The target was the bacterial Redox-active disulfide protein 2.

Target sequence: MVIQVMGGGCSKCETLLENVKEAVAHTGKTAEIQYVTDFAIIAGKGIMSTPALVIDGKVVSSGRVLKTKEIESLLG

Starting minibinder sequence: SDEDDDAAEKKERLFNELLAKYNAVKAAKRRGASPERLRELKRELEEALDEFAEVNPRMARAARRVIEELLRN

This is the structural model for those sequences.
Amino acid sequence: MVIQVMGGGCSKCETLLENVKEAVAHTGKTAEIQYVTDFAIIAGKGIMSTPALVIDGKVVSSGRVLKTKEIESLLG
Amino acid sequence: SDEDDDAAEKKERLFNELLAKYNAVKAAKRRGASPERLRELKRELEEALDEFAEVNPRMARAARRVIEELLRN
Repeated sequence: MVIQVMGGGCSKCETLLENVKEAVAHTGKTAEIQYVTDFAIIAGKGIMSTPALVIDGKVVSSGRVLKTKEIESLLG
Repeated sequence: SDEDDDAAEKKERLFNELLAKYNAVKAAKRRGASPERLRELKRELEEALDEFAEVNPRMARAARRVIEELLRN
């Protein structure tokens, strides 16, 4: 499972990244966590608002800082 | 408090505006918008890039390469 947090390097993006790390640890799932700031990659996915959360190439959230519990639900 | 959050918030806002303008040009090209409409949207995209470059010149330089490709095609 590859989980990507995408954004322009803002504090909201870092908060989302921390929540993802907590959710992965909490669920015990094996996941690679990536922090993506490359404009070409983000724009290529049609993301209109950051921070965004991408799981296995699928954009599951954008423009939100998901809470740890919300992310856990997406992982299950 | 977190007054540096205002600067970070501006960077995020300008980044998101750049994304929106980029996607607007991409969508207009896909649907075959008029040359006049495309020219207007491309101008707005260039303006958004210039604004973003003032707050994040490194990322703006990288984004310019992608944006120039969109404008060329």

All structures and outcomes here came from a computer model's assessment of the interface, and none was confirmed by experiment.

The first round changed binder Phe15 to Arg, in helix 1, and predicted affinity decreased. The phenyl ring had rested against target Gly8, Phe39, Ile42 and Thr50, whereas arginine made only a hydrogen bond to the Gly8 backbone. That bond probably could not make up for uncovering a largely nonpolar patch. The starting design remained the incumbent, the best design so far.

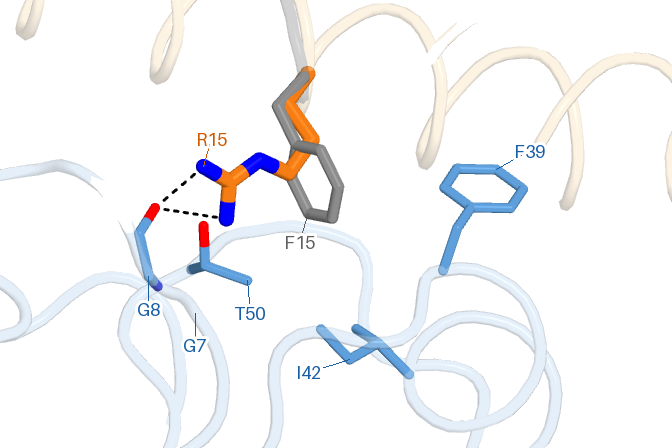
Binder Phe15 to Arg, with the old side chain in gray, the new one in orange, and target residues including Gly8, Phe39, Ile42 and Thr50 in blue. Dashes in these pictures mark polar contacts in a single prediction; a bond that most other predictions lack is treated as absent in the text.

Round 2 changed binder Asn16 to Gln, also in helix 1, with a neutral predicted effect. Both amides touched target Ser49 and hydrogen-bonded to the backbone and side chain of Thr50. The longer glutamine added a bond to Ser49 and leaned on Thr50, to no evident benefit, so Asn16 stayed.

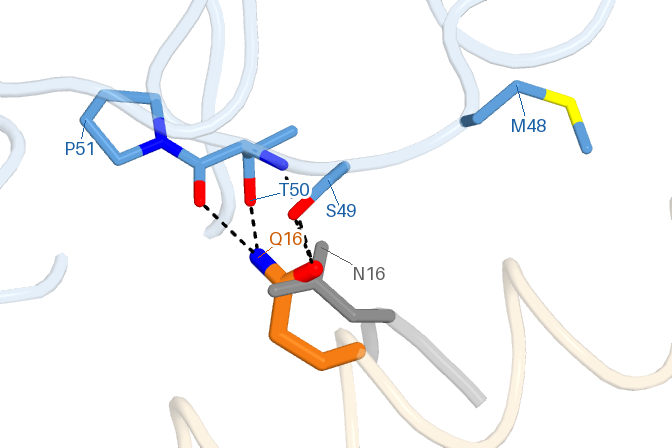
Binder Asn16 to Gln beside target Met48, Ser49, Thr50 and Pro51.

With binder Leu19 to Ile in round 3, the design was less likely to bind, by the model. From helix 1, leucine had reached target Phe39, Ile42, Ala43 and Met48. Isoleucine, which branches closer to the backbone, reached only Phe39, and binder Asn23 lost its hydrogen bond to the target Ile47 backbone. New contacts from binder Met59 to target Thr37 and binder Val66 to target Phe39 did not compensate. Shape seemed to matter here as well as hydrophobicity.

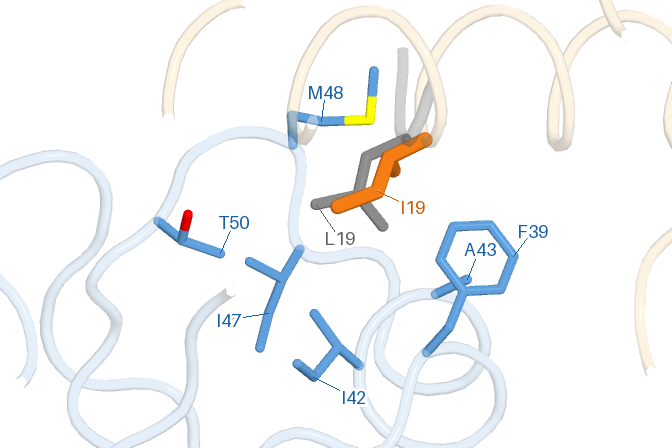
Binder Leu19 to Ile among target Phe39, Ile42, Ala43 and Met48.

Round 4 paired binder Ala8 to Leu in helix 1 with Ala63 to Ser in helix 3, and predicted affinity was about the same. Alanine at position 8 had grazed target Cys10, and leucine only brushed Gly9, Cys10 and Ser11. Serine at 63 met target Phe39 as alanine had. Neither replacement appeared to add much contact, and neither was kept.

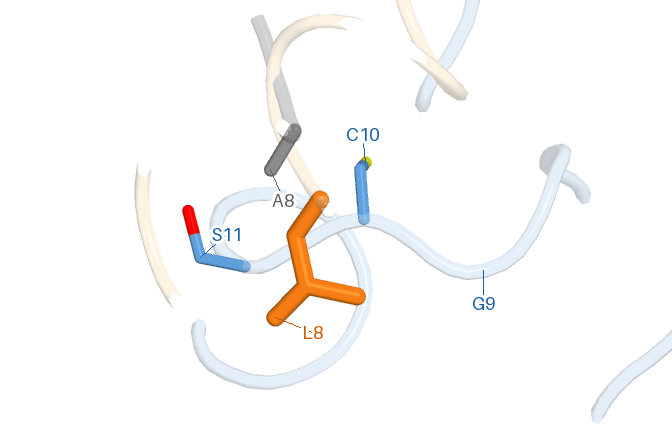
Binder Ala8 to Leu near target Gly9, Cys10 and Ser11.

In round 5, binder Leu18 to Pro had a negative predicted effect. Leucine had lain against target Phe39, but the variant could not be placed reliably on the target, leaving its contacts unknown. Proline lacks the backbone NH needed for helical hydrogen bonding, so it may have distorted helix 1.

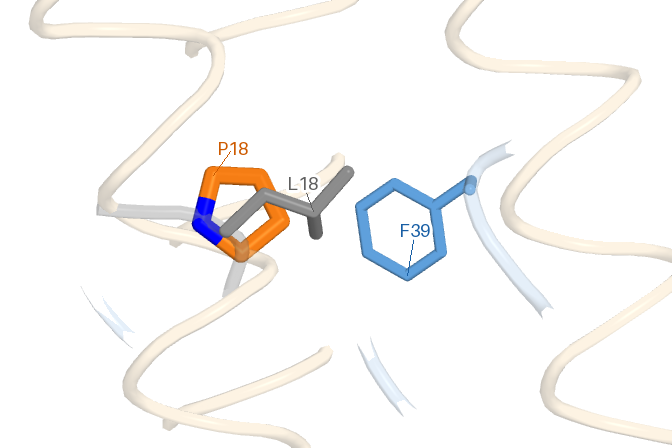
Binder Leu18 to Pro next to target Phe39.

Round 6 tried binder Leu19 to Phe, and predicted affinity was lower. No dependable bound arrangement emerged. The space that leucine filled among target Phe39, Ile42, Ala43 and Met48 was perhaps too tight for a rigid aromatic ring.

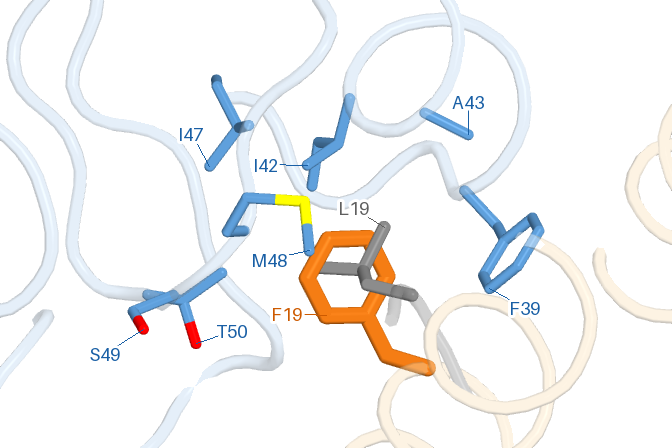
Binder Leu19 to Phe, with target Phe39, Ile42, Ala43 and Met48.

Round 7 combined binder Leu19 to Phe with Val66 to Ile in helix 3, and predicted affinity decreased sharply. Leu19 had sat in the target's hydrophobic patch and Val66 against target Ala40, but the new complex was too uncertain to read. The extra bulk at 66 may have compounded the trouble at 19, although Ile66 was not tried alone.

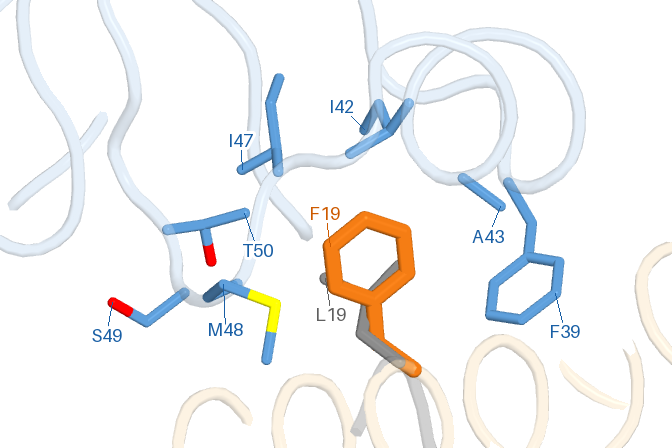
Binder Leu19 to Phe, from the paired replacement, near target Phe39, Ile42, Ala43 and Met48.

Binder Glu12 to Asp, in helix 1, left predicted affinity essentially unchanged in round 8. The shorter acid kept the contact with target Cys10 but lost the salt bridge to Lys12. That ion pair apparently contributed little, as is common when water competes for the charges. The starting design was still the incumbent.

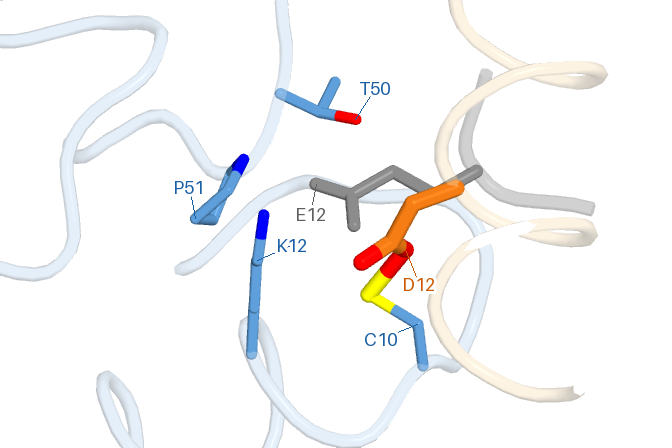
Binder Glu12 to Asp beside target Cys10 and Lys12.

Round 9 changed binder Asn23 to Leu, further along helix 1, and predicted affinity increased. Asparagine had touched target Met48 and hydrogen-bonded to the Ile47 backbone. Leucine gave up that bond and settled against Gly46 and Met48. Nonpolar cover for this loop was probably worth more than a bond whose partners first had to shed water. The Leu23 design became the incumbent.

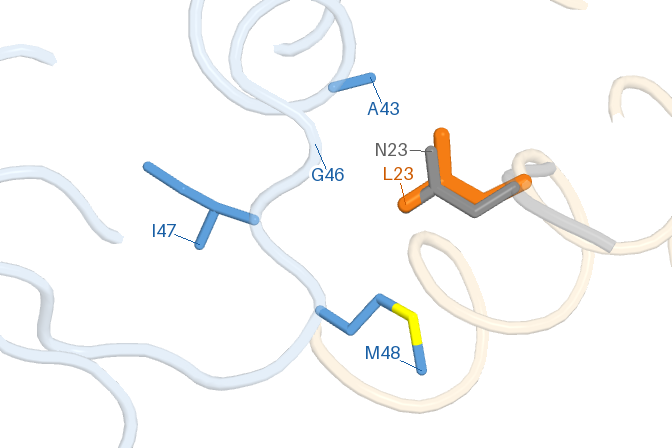
Binder Asn23 to Leu near target Ala43, Gly46, Ile47 and Met48.

After binder Ala63 to Ile in round 10, the design was more likely to bind, by the model. Both residues contacted target Phe39, but the larger hydrophobic side chain plausibly filled the space beside the ring better. Elsewhere, binder Leu23 gained contact with target Ala43 and binder Ile67 lost contact with Phe39, so a small shift in fit may also have contributed. Ile63 was carried forward with Leu23.

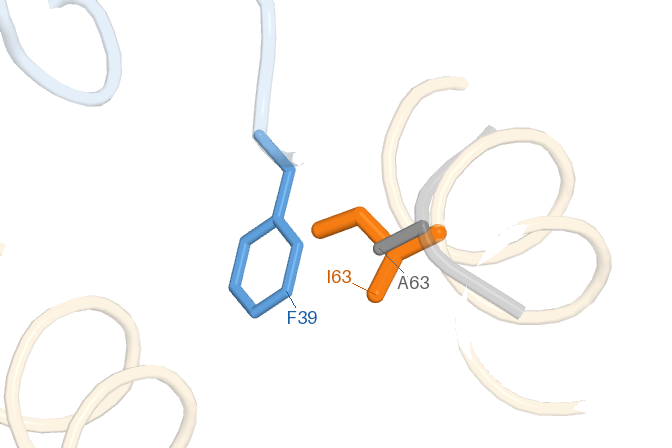
Binder Ala63 to Ile next to target Phe39.

Round 11 changed binder Val66 to Lys, and the predicted effect was strongly negative. Lysine still touched target Ala40, as valine had, but binder Phe15 lost a contact with target Gly7, and binder Met59 lost one with Gly8. A long, charged side chain against a small nonpolar residue may have nudged the binder out of position. Val66 was retained.

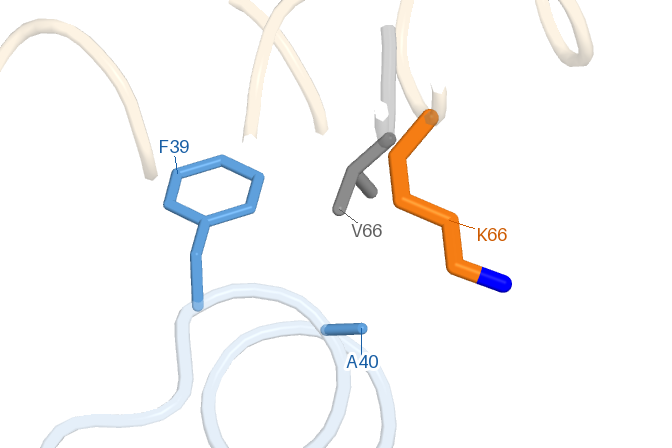
Binder Val66 to Lys beside target Phe39 and Ala40.

Round 12 made two replacements in helix 1 of the binder, Asn16 to Asp and Ala27 to Phe, and predicted affinity was higher. Aspartate preserved the contact with target Ser49 and the hydrogen bonds to Thr50, and it also nestled against Thr50. A carboxylate is a good acceptor for backbone NH and hydroxyl groups, which may suit this loop. Position 27 had no consistent target contact before or after, but neither replacement was tested alone, so the gain could not be assigned. Both entered the incumbent.

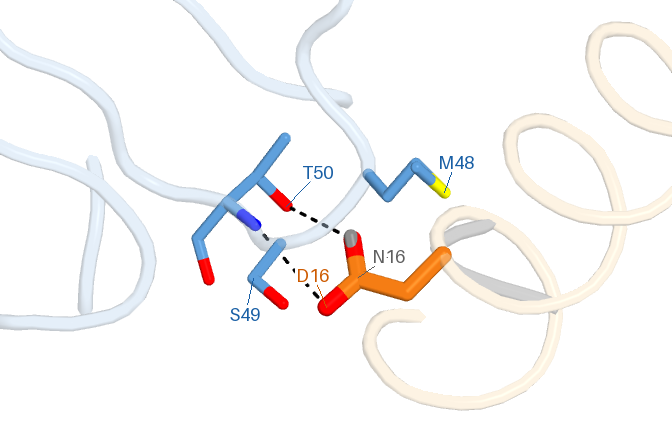
Binder Asn16 to Asp alongside target Met48, Ser49 and Thr50.

In round 13, binder Glu12 to His made no appreciable difference to predicted affinity. Histidine stayed against target Cys10 and exchanged the contact and salt bridge with Lys12 for a contact with Thr50 and a hydrogen bond to its backbone. The trade appeared even, and the incumbent kept Glu12.

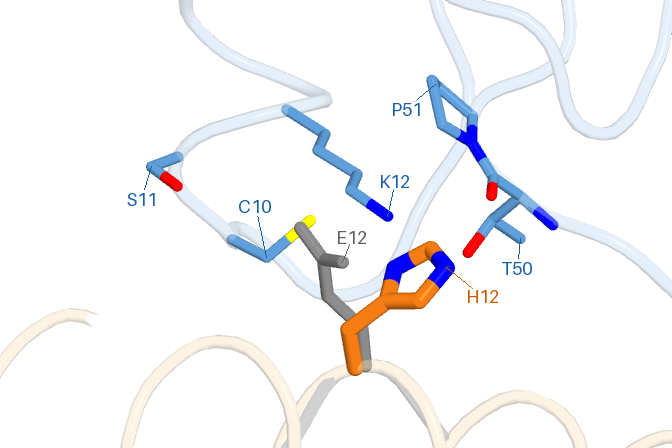
Binder Glu12 to His near target Cys10, Lys12 and Thr50.

Binder Phe15 to Leu, in round 14, gave much lower predicted affinity. The ring had spanned target Gly7, Gly8, Phe39, Ile42 and Thr50, while leucine touched Phe39 alone. Binder Ile67 regained its contact with Phe39, but binder Leu23 lost target Ala43. Together with the arginine result, this suggested that the site favored a broad, flat ring able to lie close to the glycine backbone.

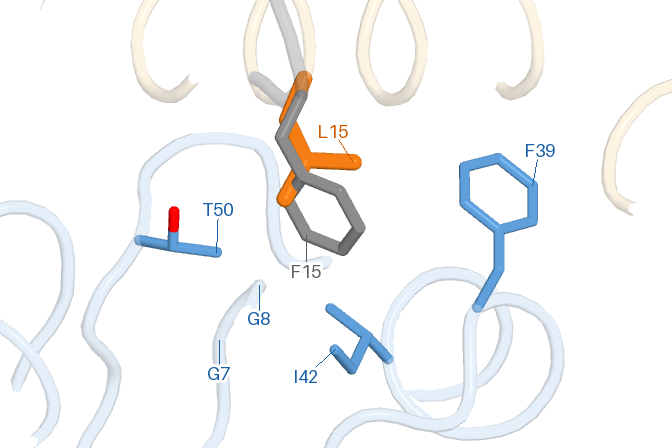
Binder Phe15 to Leu among target Gly7, Gly8, Phe39, Ile42 and Thr50.

Round 15 joined binder Glu12 to His with Glu51 to Asp in helix 2, and the design was about as likely to bind as the incumbent, by the model. Histidine again kept target Cys10 and engaged Thr50 in place of Lys12. Neither acid at position 51 made lasting contact with the target, which fitted the lack of change. The pair was set aside.

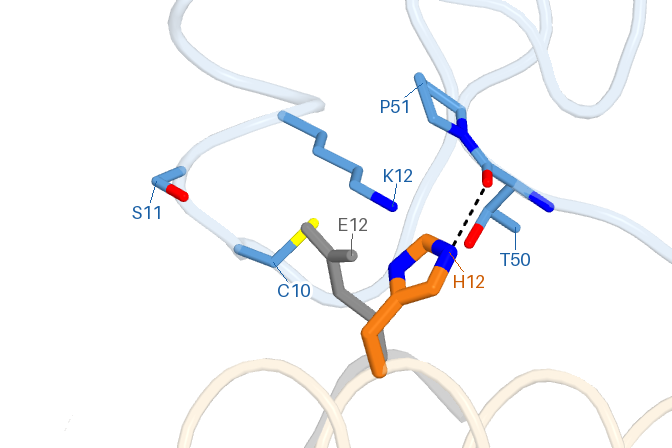
Binder Glu12 to His, from the paired replacement, with target Cys10, Lys12 and Thr50.

Round 16 changed binder Met59 to Phe and Ile63 to Val, both in helix 3, and predicted affinity decreased greatly. Methionine had only skimmed target Gly8 and Thr37, and phenylalanine pressed against both. Valine still reached target Phe39. These contacts did not explain the drop. The ring may have crowded the interface, or valine may have filled less space than isoleucine, but their effects could not be separated.

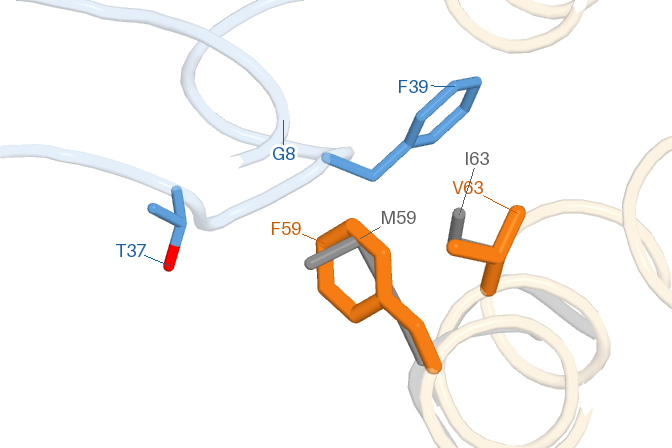
Binder Met59 to Phe and Ile63 to Val near target Gly8, Thr37 and Phe39.

With binder Glu12 to Asp and Asp16 to Gln in round 17, the design was far less likely to bind, by the model. Asp12 kept target Cys10 but lost Lys12. Gln16 made the same kinds of contact with target Ser49 and Thr50 as aspartate, while binder Phe15 parted from Thr50. Asp12 and Gln16 had each been neutral in the starting design, but glutamine now displaced aspartate rather than asparagine. The cost could have come from losing that carboxylate or from the two replacements acting together.

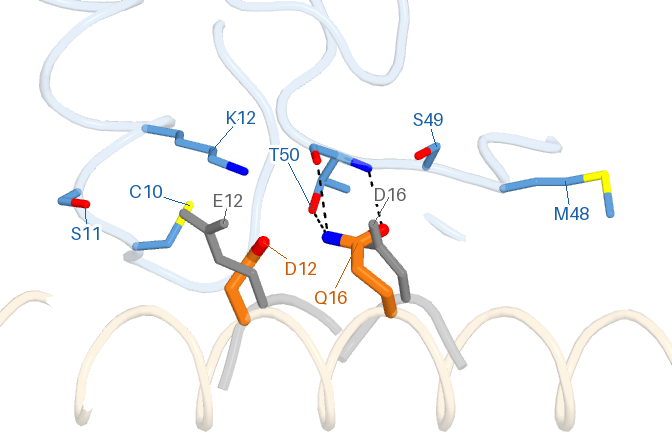
Binder Glu12 to Asp and Asp16 to Gln beside target Cys10, Lys12, Ser49 and Thr50.

Round 18 changed binder Glu12 to Ala, and predicted affinity held roughly steady. Alanine still touched target Cys10, though the contact and salt bridge with Lys12 were gone. The charge at this position again looked dispensable, and the incumbent stood.

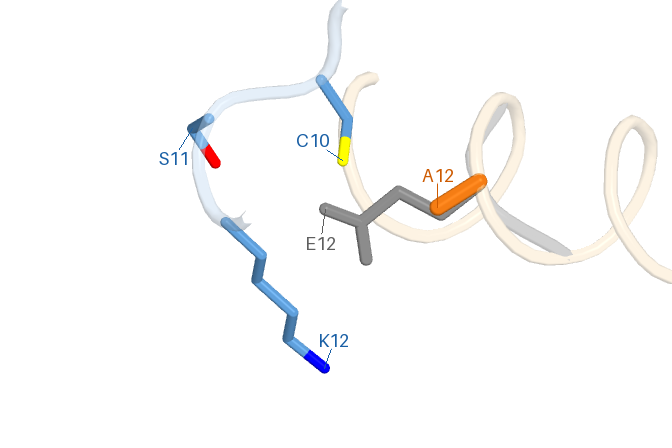
Binder Glu12 to Ala near target Cys10, Ser11 and Lys12.

The best design overall was the incumbent from round 12, carrying Asn16 to Asp, Asn23 to Leu, Ala27 to Phe and Ala63 to Ile. Its predicted affinity was far higher than that of the starting design, and its interface was modelled with confidence.

Final minibinder sequence: SDEDDDAAEKKERLFDELLAKYLAVKFAKRRGASPERLRELKRELEEALDEFAEVNPRMARAIRRVIEELLRN

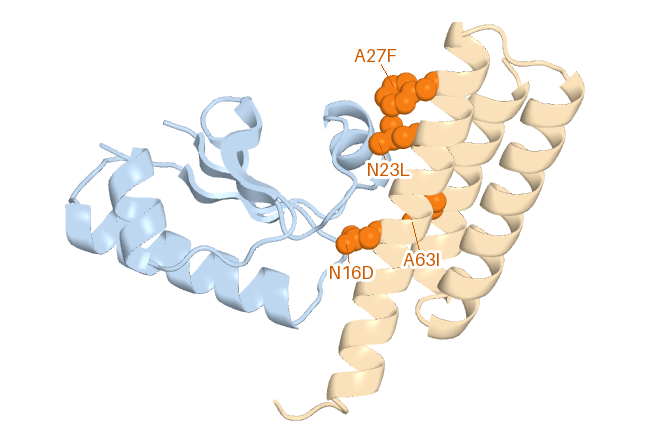
The whole final complex, with the target in pale blue, the binder in pale orange, and side chains that differ from the start as orange spheres.

The predictions favored a closely fitted hydrophobic face over target Phe39, Ile42, Ala43 and Met48. Its core was the binder's aromatic Phe15, which also reached the target's glycine loop, and Leu19, flanked by Leu18 and the untested Tyr22. Predicted affinity rose when that face was extended with leucine at 23, toward target Gly46 and Met48, and with isoleucine at 63, against Phe39. Valine at 66 suited target Ala40. The main polar contact was a hydrogen-bonding side chain at binder position 16 facing target Ser49 and Thr50, with aspartate favored in combination with Phe27. Position 12 was permissive and did not need its salt bridge.

The predictions disfavored arginine or leucine at binder position 15, isoleucine or phenylalanine at 19, proline at 18 and lysine at 66, as well as Phe59 paired with Val63 and Asp12 paired with Gln16. On this target, they rewarded nonpolar side chains of matching size and shape more than additional hydrogen bonds.